Student: The target is a DUF5615 domain-containing protein from Planctomycetota: MLDSPDLESLFVRLYLDRHIMTRLEVDLRGRGFDVLRTEEAGNDTAPDEEQLAFSTAANRAILTFNTRDFATLHEQWLAASRPHAGVIVSRQLSSREYGTLLHRMLRLLNHFSADDMANNLVHLEQFK

The starting binder is an antibody Fv, numbered sequentially along each chain: VH: QVQLQQPGAELVQPGTSVRLSCKASGYTFTDFAIHWVKQRPGQGLEWIGEIIPRDGITNYNEKFKTKATLTVDKSSSTAYMQLSSLTSEDSAVYYCTRVGGGGVAFAYWGQGTLVTVSA VL: DIQMTQSPASLSASVGETVTITCRASGNIDKTVAWYQQKQGKSPQLLVYNANKLADGVPSRFSGSESGTQYSLKINSLQPEDFGSYYCQHYDILPYTFGSGTKLELK

Here is the predicted structure of the unmutated complex.
């Protein structure tokens, strides 16, 4: 029975970048995952480095289709010894590919703990 | 405390429809899917489908896609499953259930409704 | 669809014995496996999730494990309240599926 706050370090908590399909937030929340969208946080126009700073302060891994910019930020933050709560990148997926997006996210969420995600960049394509 | 409340039994005639209810309490109803599971006497468990109350989005096991229709009433925190064109194969206990936080397994179960389809 | 092949179908054991029930998944489900106990006339109750994590309040004599696509539930030192039916389940991709069940009976 896993609704308690003492489970936060066991499960990845998510922050969904803009352009991530809103259906993903609904489906993941319906499965009991803790998910926040940029629009809910009032951050949907903030630049990528502020997005990473926000997700990190909120102890959430960020999911983004902007692989290049977030890979650059990840490397820059590591080089500066600046921690983050995790970065999940994927190529842009169309609405027709939604089932693939959901499946990969569920596999990732069941594979990684919040501690596993900290300071790591993970390519969603690793999951079938 | 999370609770899923179901009526104990329904006696129905073949060829008719029945609507089963599952009243949720102890959590924010719109935050979790309600899943439905069938168990025929002496047989195992079958996942029927799920409904996500916030948007009414459903996902069905293909086996049940034309048999079952899932709906919710957000104002009463109640999920419903309608079973259509009942046959003796539909005689079973039907559970509603919810996952635990973090998407784990079915942590919370209703007590089940025994549906008996009599000739 | 992923199939869960559960064995044995029934098992007789005495109080104090150790038993193991297995399920094999037909594909990679990455530890998204649960085990349920069901007593006669009652709802299933979650015992184990994510292959080897005990649900709250479950005695430590229960344990889950994995080897490849095979998953096991072990019950050490059976108690009288442990007799009943046990089901495995995956929750990786839709549809979710259950094993066919194991009836654990007092010898």
């Amino acid at each position: 029975m896993l609704d308690s706050p003492d489970l936060e370090s066991l499960f990845v908590r998510l922050y969904l970048d803009r352009h991530i399909m809103t259906r993903l937030e609904v489906d993941l929340r319906g499965r009991g995952f803790d998910v926040l969208r940029t629009e809910e946080a009032g951050n949907d126009t903030a630049p990528d480095e502020e997005q990473l700073a926000f997700s990190t302060a909120a102890n959430r891994a960020i999911l983004t289709f902007n692989t290049r910019d977030f890979a650059t930020l990840h490397e820059q933050w590591l080089a500066a010894s600046r921690p983050h709560a995790g970065v999940i990148v994927s190529r842009q997926l169309s609405s027709r590919e939604y089932g693939t997006l959901l499946h990969r996210m569920l596999r990732l969420l069941n594979h990684f703990s919040a501690d596993d995600m900290a300071n790591n960049l993970v390519h969603l394509e690793q999951f079938k | 405390q999370v609770q899923l409340q179901q009526p104990g039994a329904e006696l129905v005639q073949p060829g008719t429809s029945v609507r089963l209810s599952c009243k949720a309490s102890g959590y924010t109803f719109t935050d979790f899917a309600i899943h439905w599971v069938k168990q025929r006497p002496g047989q195992g468990l079958e996942w029927i489908g799920e409904i996500i109350p916030r948007d009414g989005i459903t996902n069905y096991n293909e086996k049940f896609k034309t048999k079952a229709t899932l709906t919710v009433d957000k104002s009463s925190s109640t999920a419903y499953m309608q079973l259509s064109s009942l046959t003796s194969e539909d005689s079973a206990v039907y559970y509603c259930t919810r996952v635990g936080g973090g998407g784990v397994a079915f942590a919370y179960w209703g007590q089940g409704t025994l549906v008996t389809v009599s000739a | 669809d992923i199939q869960m092949t559960q064995s044995p179908a029934s098992l007789s054991a005495s109080v104090g014995e150790t038993v193991t029930i297995t399920c094999r998944a037909s594909g990679n489900i990455d530890k998204t496996v649960a085990w349920y106990q069901q007593k006669q006339g009652k709802s299933p109750q979650l015992l184990v999730y994510n292959a080897n994590k005990l649900a709250d309040g479950v005695p430590s004599r229960f344990s889950g494990s994995e080897s490849g696509t095979q998953y096991s539930l072990k019950i050490n030192s059976l108690q009288p309240e442990d007799f009943g039916s046990y089901y495995c389940q995956h929750y990786d991709i839709l549809p979710y599926t259950f094993g066919s069940g194991t009836k654990l009976e007092l010898k």

Where do they meet?

Tutor: VH sits over target V26 to G32, where a helix runs into a loop, and reaches the target's N-terminus. VL meets target H103, R107, N110 and H111, all helical. Every structure and binding effect here is predicted, not measured.

Student: The first round is VL N28D/D30E. The VL N28 backbone hydrogen-bonds to target R107, and VL D30 bonds to target H111. In which direction does the pair push binding?

Tutor: Downward, in the prediction, so the start remains the working design. No reliable pose emerges to show which replacement is responsible.

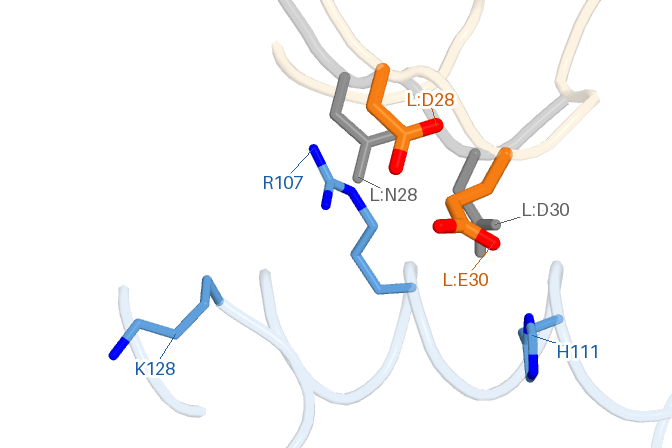
VL N28D/D30E is shown near target R107 and H111, with old side chains gray, new ones orange and target residues blue. Each close-up shows one of several predicted models, with close polar atoms joined by dashes; the text goes by what most predictions agree on, which may be fewer bonds.

Student: In CDR-H3, the VH G101 backbone bonds to target D3, and VH V104 rests on target L2 and F11. Does VH G101N/V104I compromise recognition?

Tutor: No, predicted recognition improves, and both join the working design. VH I104 stays on target F11, VH N101 only grazes the surface, and VH R98 loses its salt bridge to target D3. Isoleucine may suit the aromatic ring better, but neither replacement is tested alone.

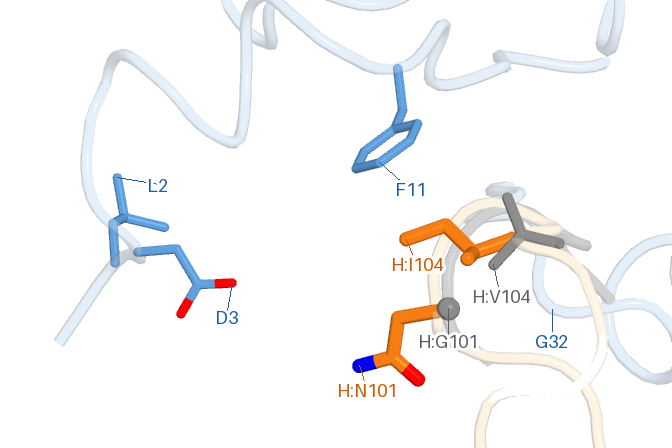
VH G101N/V104I is shown with target L2, D3, F11 and G32.

Student: VL I29 has no lasting target contact. Any binding benefit from VL I29V?

Tutor: Yes, a predicted benefit, and it is kept. The valine just brushes target R107. VH N101 gains a hydrogen bond to target D3 and VL D56 meets target L2, while VL T32 eases off target N110. Perhaps the smaller side chain lets the antibody settle differently.

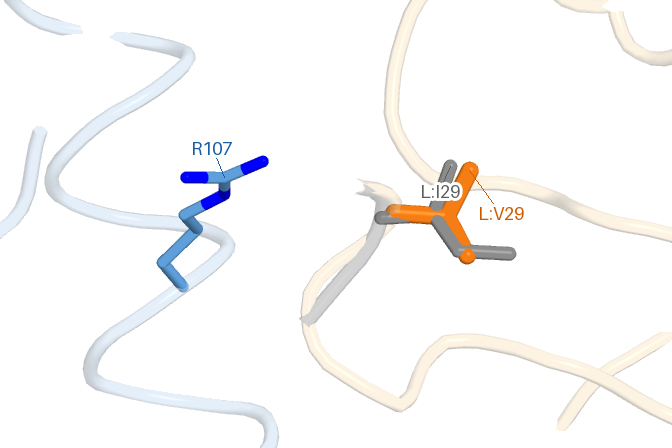
VL I29V is shown near target R107, with the old binder laid onto the new pose.

Student: Next is VH F32Y/R54T/D55E/N101S. VH F32 lies on target G32, VH R54 is near target R29, VH D55 skims target V26, and VH N101 bonds to target D3. Which way does binding go?

Tutor: Steeply downward, as modelled, and all four are dropped. Without a trustworthy pose, the contacts cannot explain the loss.

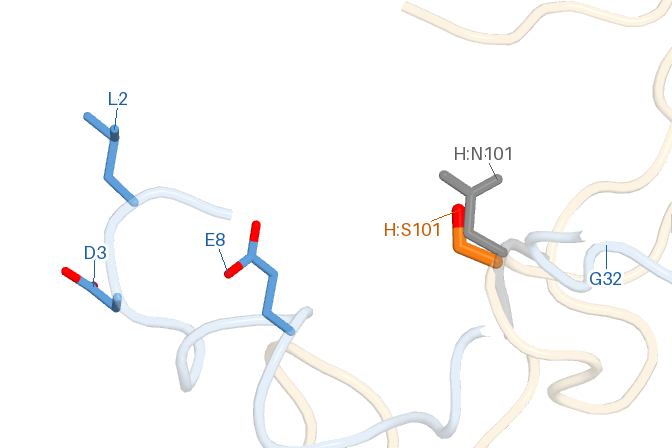
VH N101S is shown with target L2, D3, E8 and G32.

Student: VH A33, in CDR-H1, touches target G30 and shares a backbone hydrogen bond with it. Does VH A33Y compromise recognition?

Tutor: No, predicted recognition improves greatly, and the tyrosine is carried forward. It keeps the backbone bond, lies against target G30 and R31, and hydrogen-bonds to target D27. Nearby, VH D31 gains contact with target R29. Tyrosine probably suits this helix end because its ring covers surface beyond alanine's reach while its hydroxyl can pair with a carboxylate.

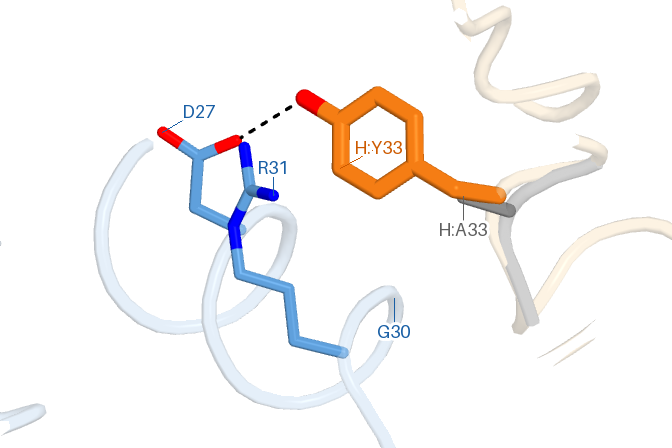
VH A33Y is shown with target D27, G30 and R31.

Student: Then comes VH D31I/Y33G/G103S with VL D92F. VH D31 and Y33 hold that helix end, VH G103 bonds to the target G32 backbone, and VL D92 forms a salt bridge with target R107. Any binding benefit?

Tutor: None. The set is a large predicted liability and is discarded. No dependable pose results. Losing the tyrosine ring and the salt bridge could both hurt, but their effects are not separated.

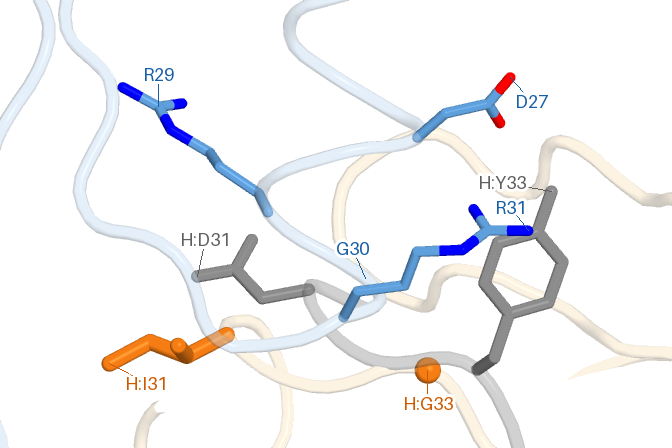
VH D31I/Y33G is shown with target D27, R29, G30 and R31.

Student: VH G100 only grazes target G32. In which direction does VH G100S push binding?

Tutor: Sharply downward in the prediction, so glycine stays. Serine grazes the same residue, and VL T32 regains target N110, so the contacts don't explain it. CDR-H3 may need a backbone shape that glycine adopts more easily.

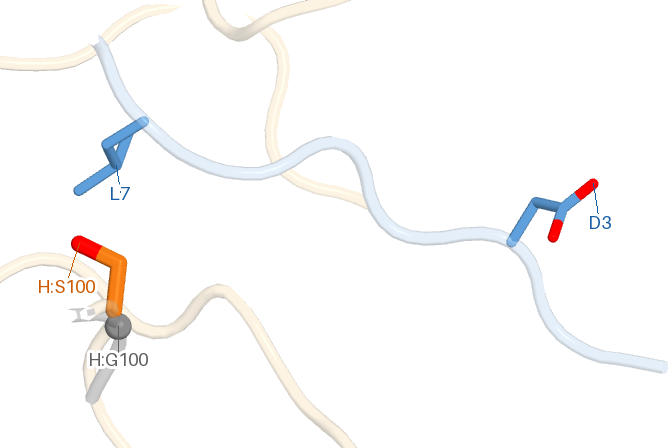
VH G100S is shown with target D3 and L7.

Student: VH I57, in CDR-H2, makes no consistent contact. Does VH I57F compromise recognition?

Tutor: No, computed recognition is about the same, and the working design keeps isoleucine. The ring does reach target R23, so an added contact need not bring a gain.

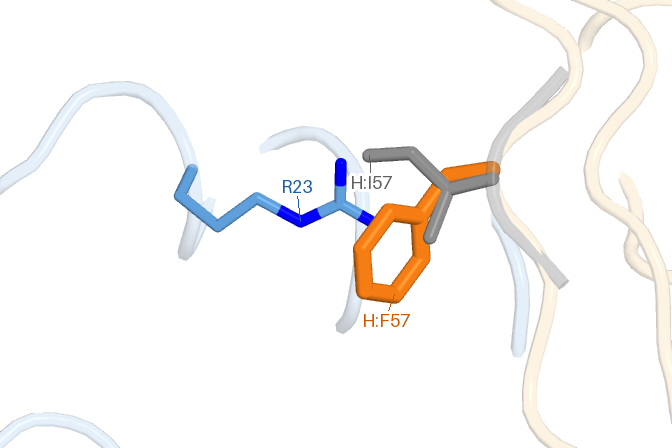
VH I57F is shown with target R23.

Student: VH F32 lies against target G32. Any binding benefit from VH F32D?

Tutor: None. It's a severe predicted liability and is not kept. Aspartate merely skims target R29, G30 and G32, and VH D31 loses its packing against target R29. A ring can lie flat over a glycine, whereas a short, charged side chain is probably costly to bury there.

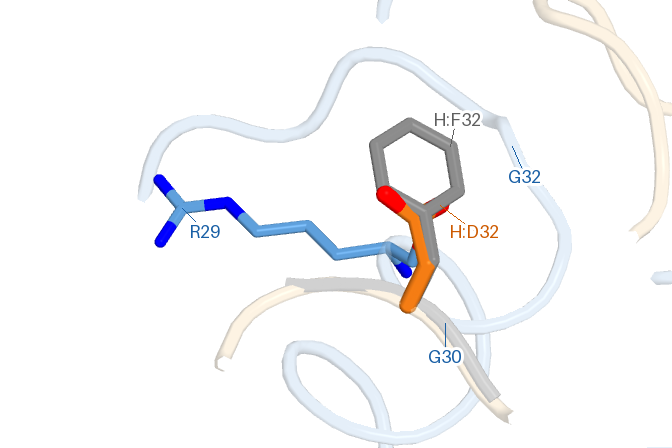
VH F32D is shown with target R29, G30 and G32.

Student: VH N101 now brushes target F11 and G32, and VH A107 has no stable contact. Where does VH N101S/A107V push binding?

Tutor: Nowhere much; predicted binding stays put, as does the working design. Serine brushes the same residues and valine finds no partner. The backbone bond from VH G103 to target G32 disappears, apparently at little net cost.

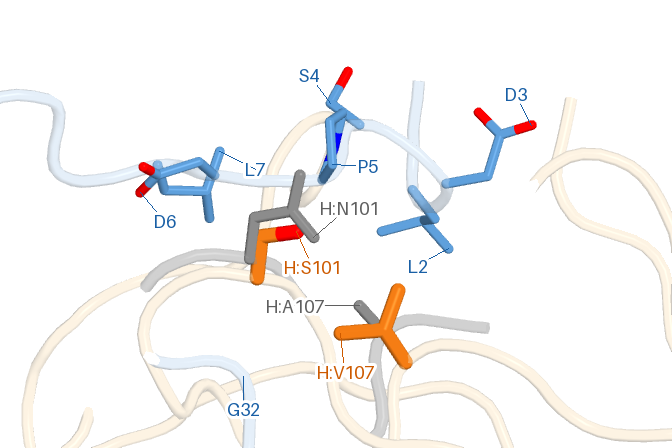
VH N101S/A107V is shown with target L2 through L7 and G32.

Student: The working design still has that bond from VH G103 to target G32. Does VH G103L compromise recognition?

Tutor: Yes, modelled recognition is compromised, so glycine remains. Leucine presses against target R31 and F33, and its backbone bond shifts to target R31. However, VL Y96 loses its hydrogen bond to that arginine, and VH D31 slips off target R29. The bulk seems to disturb its neighbors.

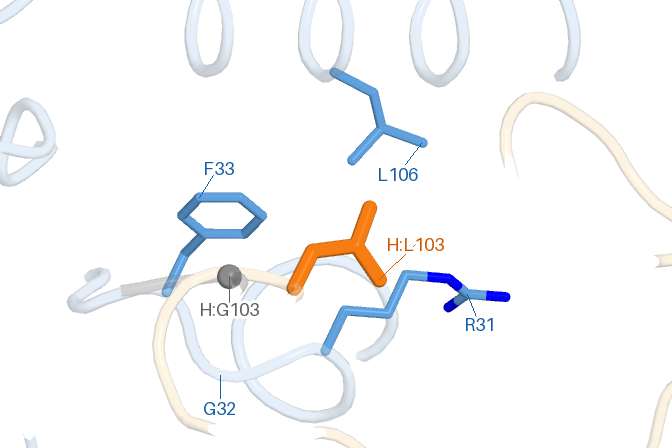
VH G103L is shown with target R31, G32, F33 and L106.

Student: VH E50 forms a salt bridge with target R31. Any binding benefit from VH E50Q?

Tutor: None. It's a predicted liability, and glutamate stays. Glutamine is nearly the same size but holds no steady contact, which suggests that the negative charge is what secures the arginine.

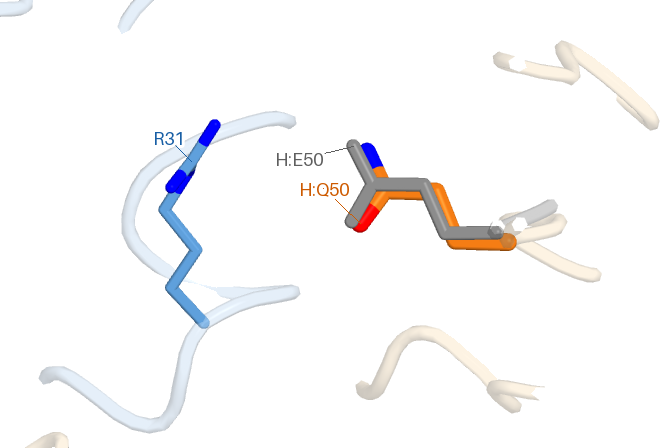
VH E50Q is shown with target R31.

Student: VH N101 lightly touches target F11 and G32, while VL I93 rests on target H103. In which direction does VH N101Q with VL I93F push binding?

Tutor: Neither way appreciably, by the prediction, and neither is adopted. Glutamine makes the same faint contacts, and phenylalanine only skims target H103. Both positions appear to have some latitude.

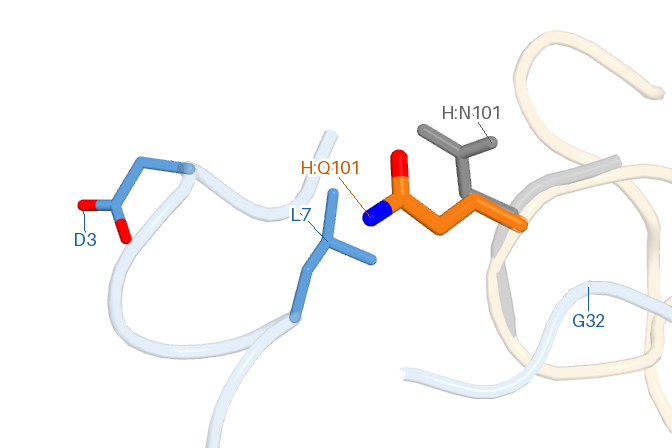
VH N101Q is shown with target D3, L7 and G32.

Student: VH D31 leans on target R29 and bonds to the target G30 backbone, and VH G103 bonds to target G32. Does VH D31Q/G103V compromise recognition?

Tutor: Yes, predicted recognition suffers badly, and the pair is dropped. Both backbone bonds vanish, leaving glancing contacts. New packing elsewhere, including VH I104 on target F33 and VL K53 on target L10, evidently fails to compensate. Either replacement could be responsible.

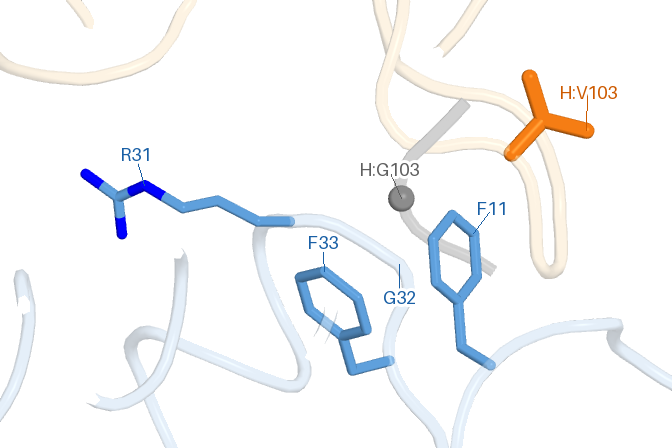
VH G103V is shown with target F11, R31, G32 and F33.

Student: Next is VH Y33N/N59I with VL T32S/Y49W. VH Y33 holds target D27, G30 and R31, and VH N59 grazes that arginine. VL T32 brushes target N110, and VL Y49 lies on target F11. Any binding benefit?

Tutor: None. It's a large computed liability, so the working design stands. There is no convincing pose. Removing the VH Y33 ring is a plausible cause, but the other three may contribute.

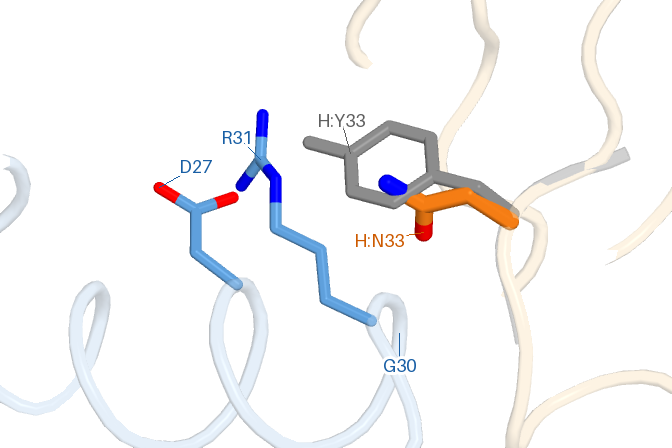
VH Y33N is shown with target D27, G30 and R31.

Student: Now take VH D31Y/R54L/A105G with VL A55L. VH D31 contacts target R29 and G30, and VH R54 pairs with target E25 but sits near the positive target R29. Neither alanine has a steady contact. Which way does binding go?

Tutor: Upward, as predicted, and all four enter the working design. VH Y31 preserves the packing on target R29 and the backbone bond to target G30. VH L54 settles on target V26, and the other two still have no partner. Trading a salt bridge for nonpolar contact and less repulsion may help, though no single replacement can take the credit.

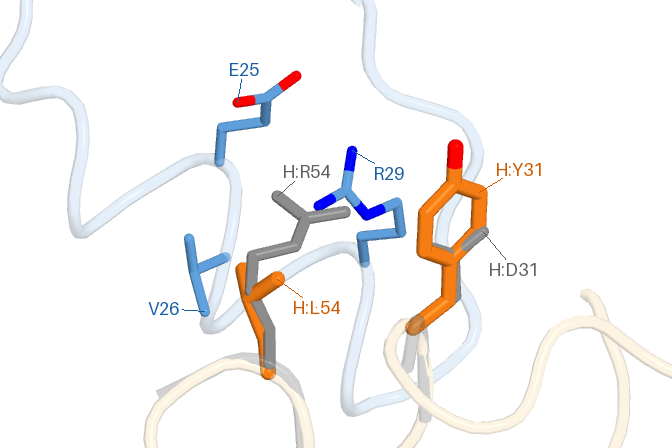
VH D31Y/R54L is shown with target E25, V26 and R29.

Student: VH Y31 has those contacts, and VH G103 now lightly touches target R31, G32, F33 and N110. Does VH Y31F/G103V compromise recognition?

Tutor: Yes, modelled recognition is compromised, and neither is kept. Phenylalanine retains the tyrosine's contacts, and valine lodges against target F33 and N110, but VL D30 loses its hold on target H111. Bulk at VH 103 is the likelier cause, given the leucine result, though this round doesn't isolate it.

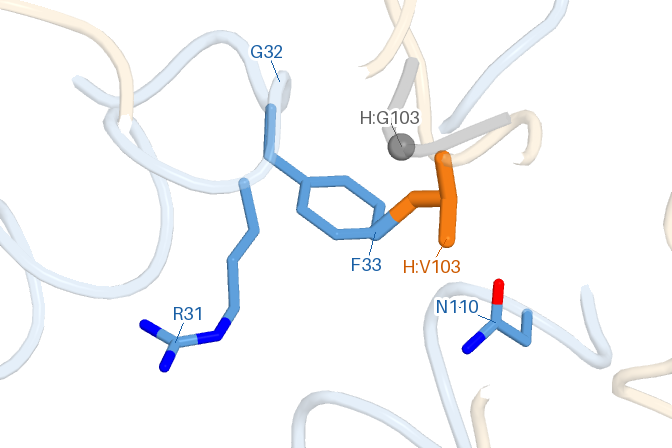
VH G103V is shown with target R31, G32, F33 and N110.

Student: Which design comes out best overall?

Tutor: The one carrying VH D31Y/A33Y/R54L/G101N/V104I/A105G and VL I29V/A55L. It has a confidently modelled interface and is predicted to bind far better than the start.

Its sequence is: VH: QVQLQQPGAELVQPGTSVRLSCKASGYTFTYFYIHWVKQRPGQGLEWIGEIIPLDGITNYNEKFKTKATLTVDKSSSTAYMQLSSLTSEDSAVYYCTRVGNGGIGFAYWGQGTLVTVSA VL: DIQMTQSPASLSASVGETVTITCRASGNVDKTVAWYQQKQGKSPQLLVYNANKLLDGVPSRFSGSESGTQYSLKINSLQPEDFGSYYCQHYDILPYTFGSGTKLELK

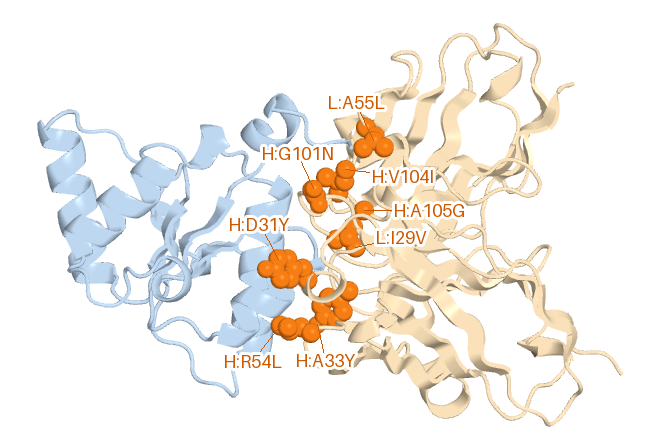
The whole final complex is shown with the target pale blue, the binder pale orange and side chains that differ from the start as orange spheres.

Student: So what does this target want from a binder?

Tutor: The predictions favor a close fit around target D27 to G32. That means tyrosine at VH 33, the clearest single gain, a ring at VH 32, and a negative charge at VH 50 facing target R31, with backbone bonds from VH 31, 33 and 102.

Around that core, the best model sets nonpolar VH L54 on target V26, and VH I104 and VL Y49 on target F11. Acidic VL D30 and D92 meet target R107 and the nearby histidines. These positions only change in groups, so their individual worth is less certain. Valine at VL 29 is favored on its own, probably indirectly.

The predictions argue against aspartate at VH 32, neutralizing VH E50, and giving side chains to VH G100 or G103, even when doing so creates new contacts.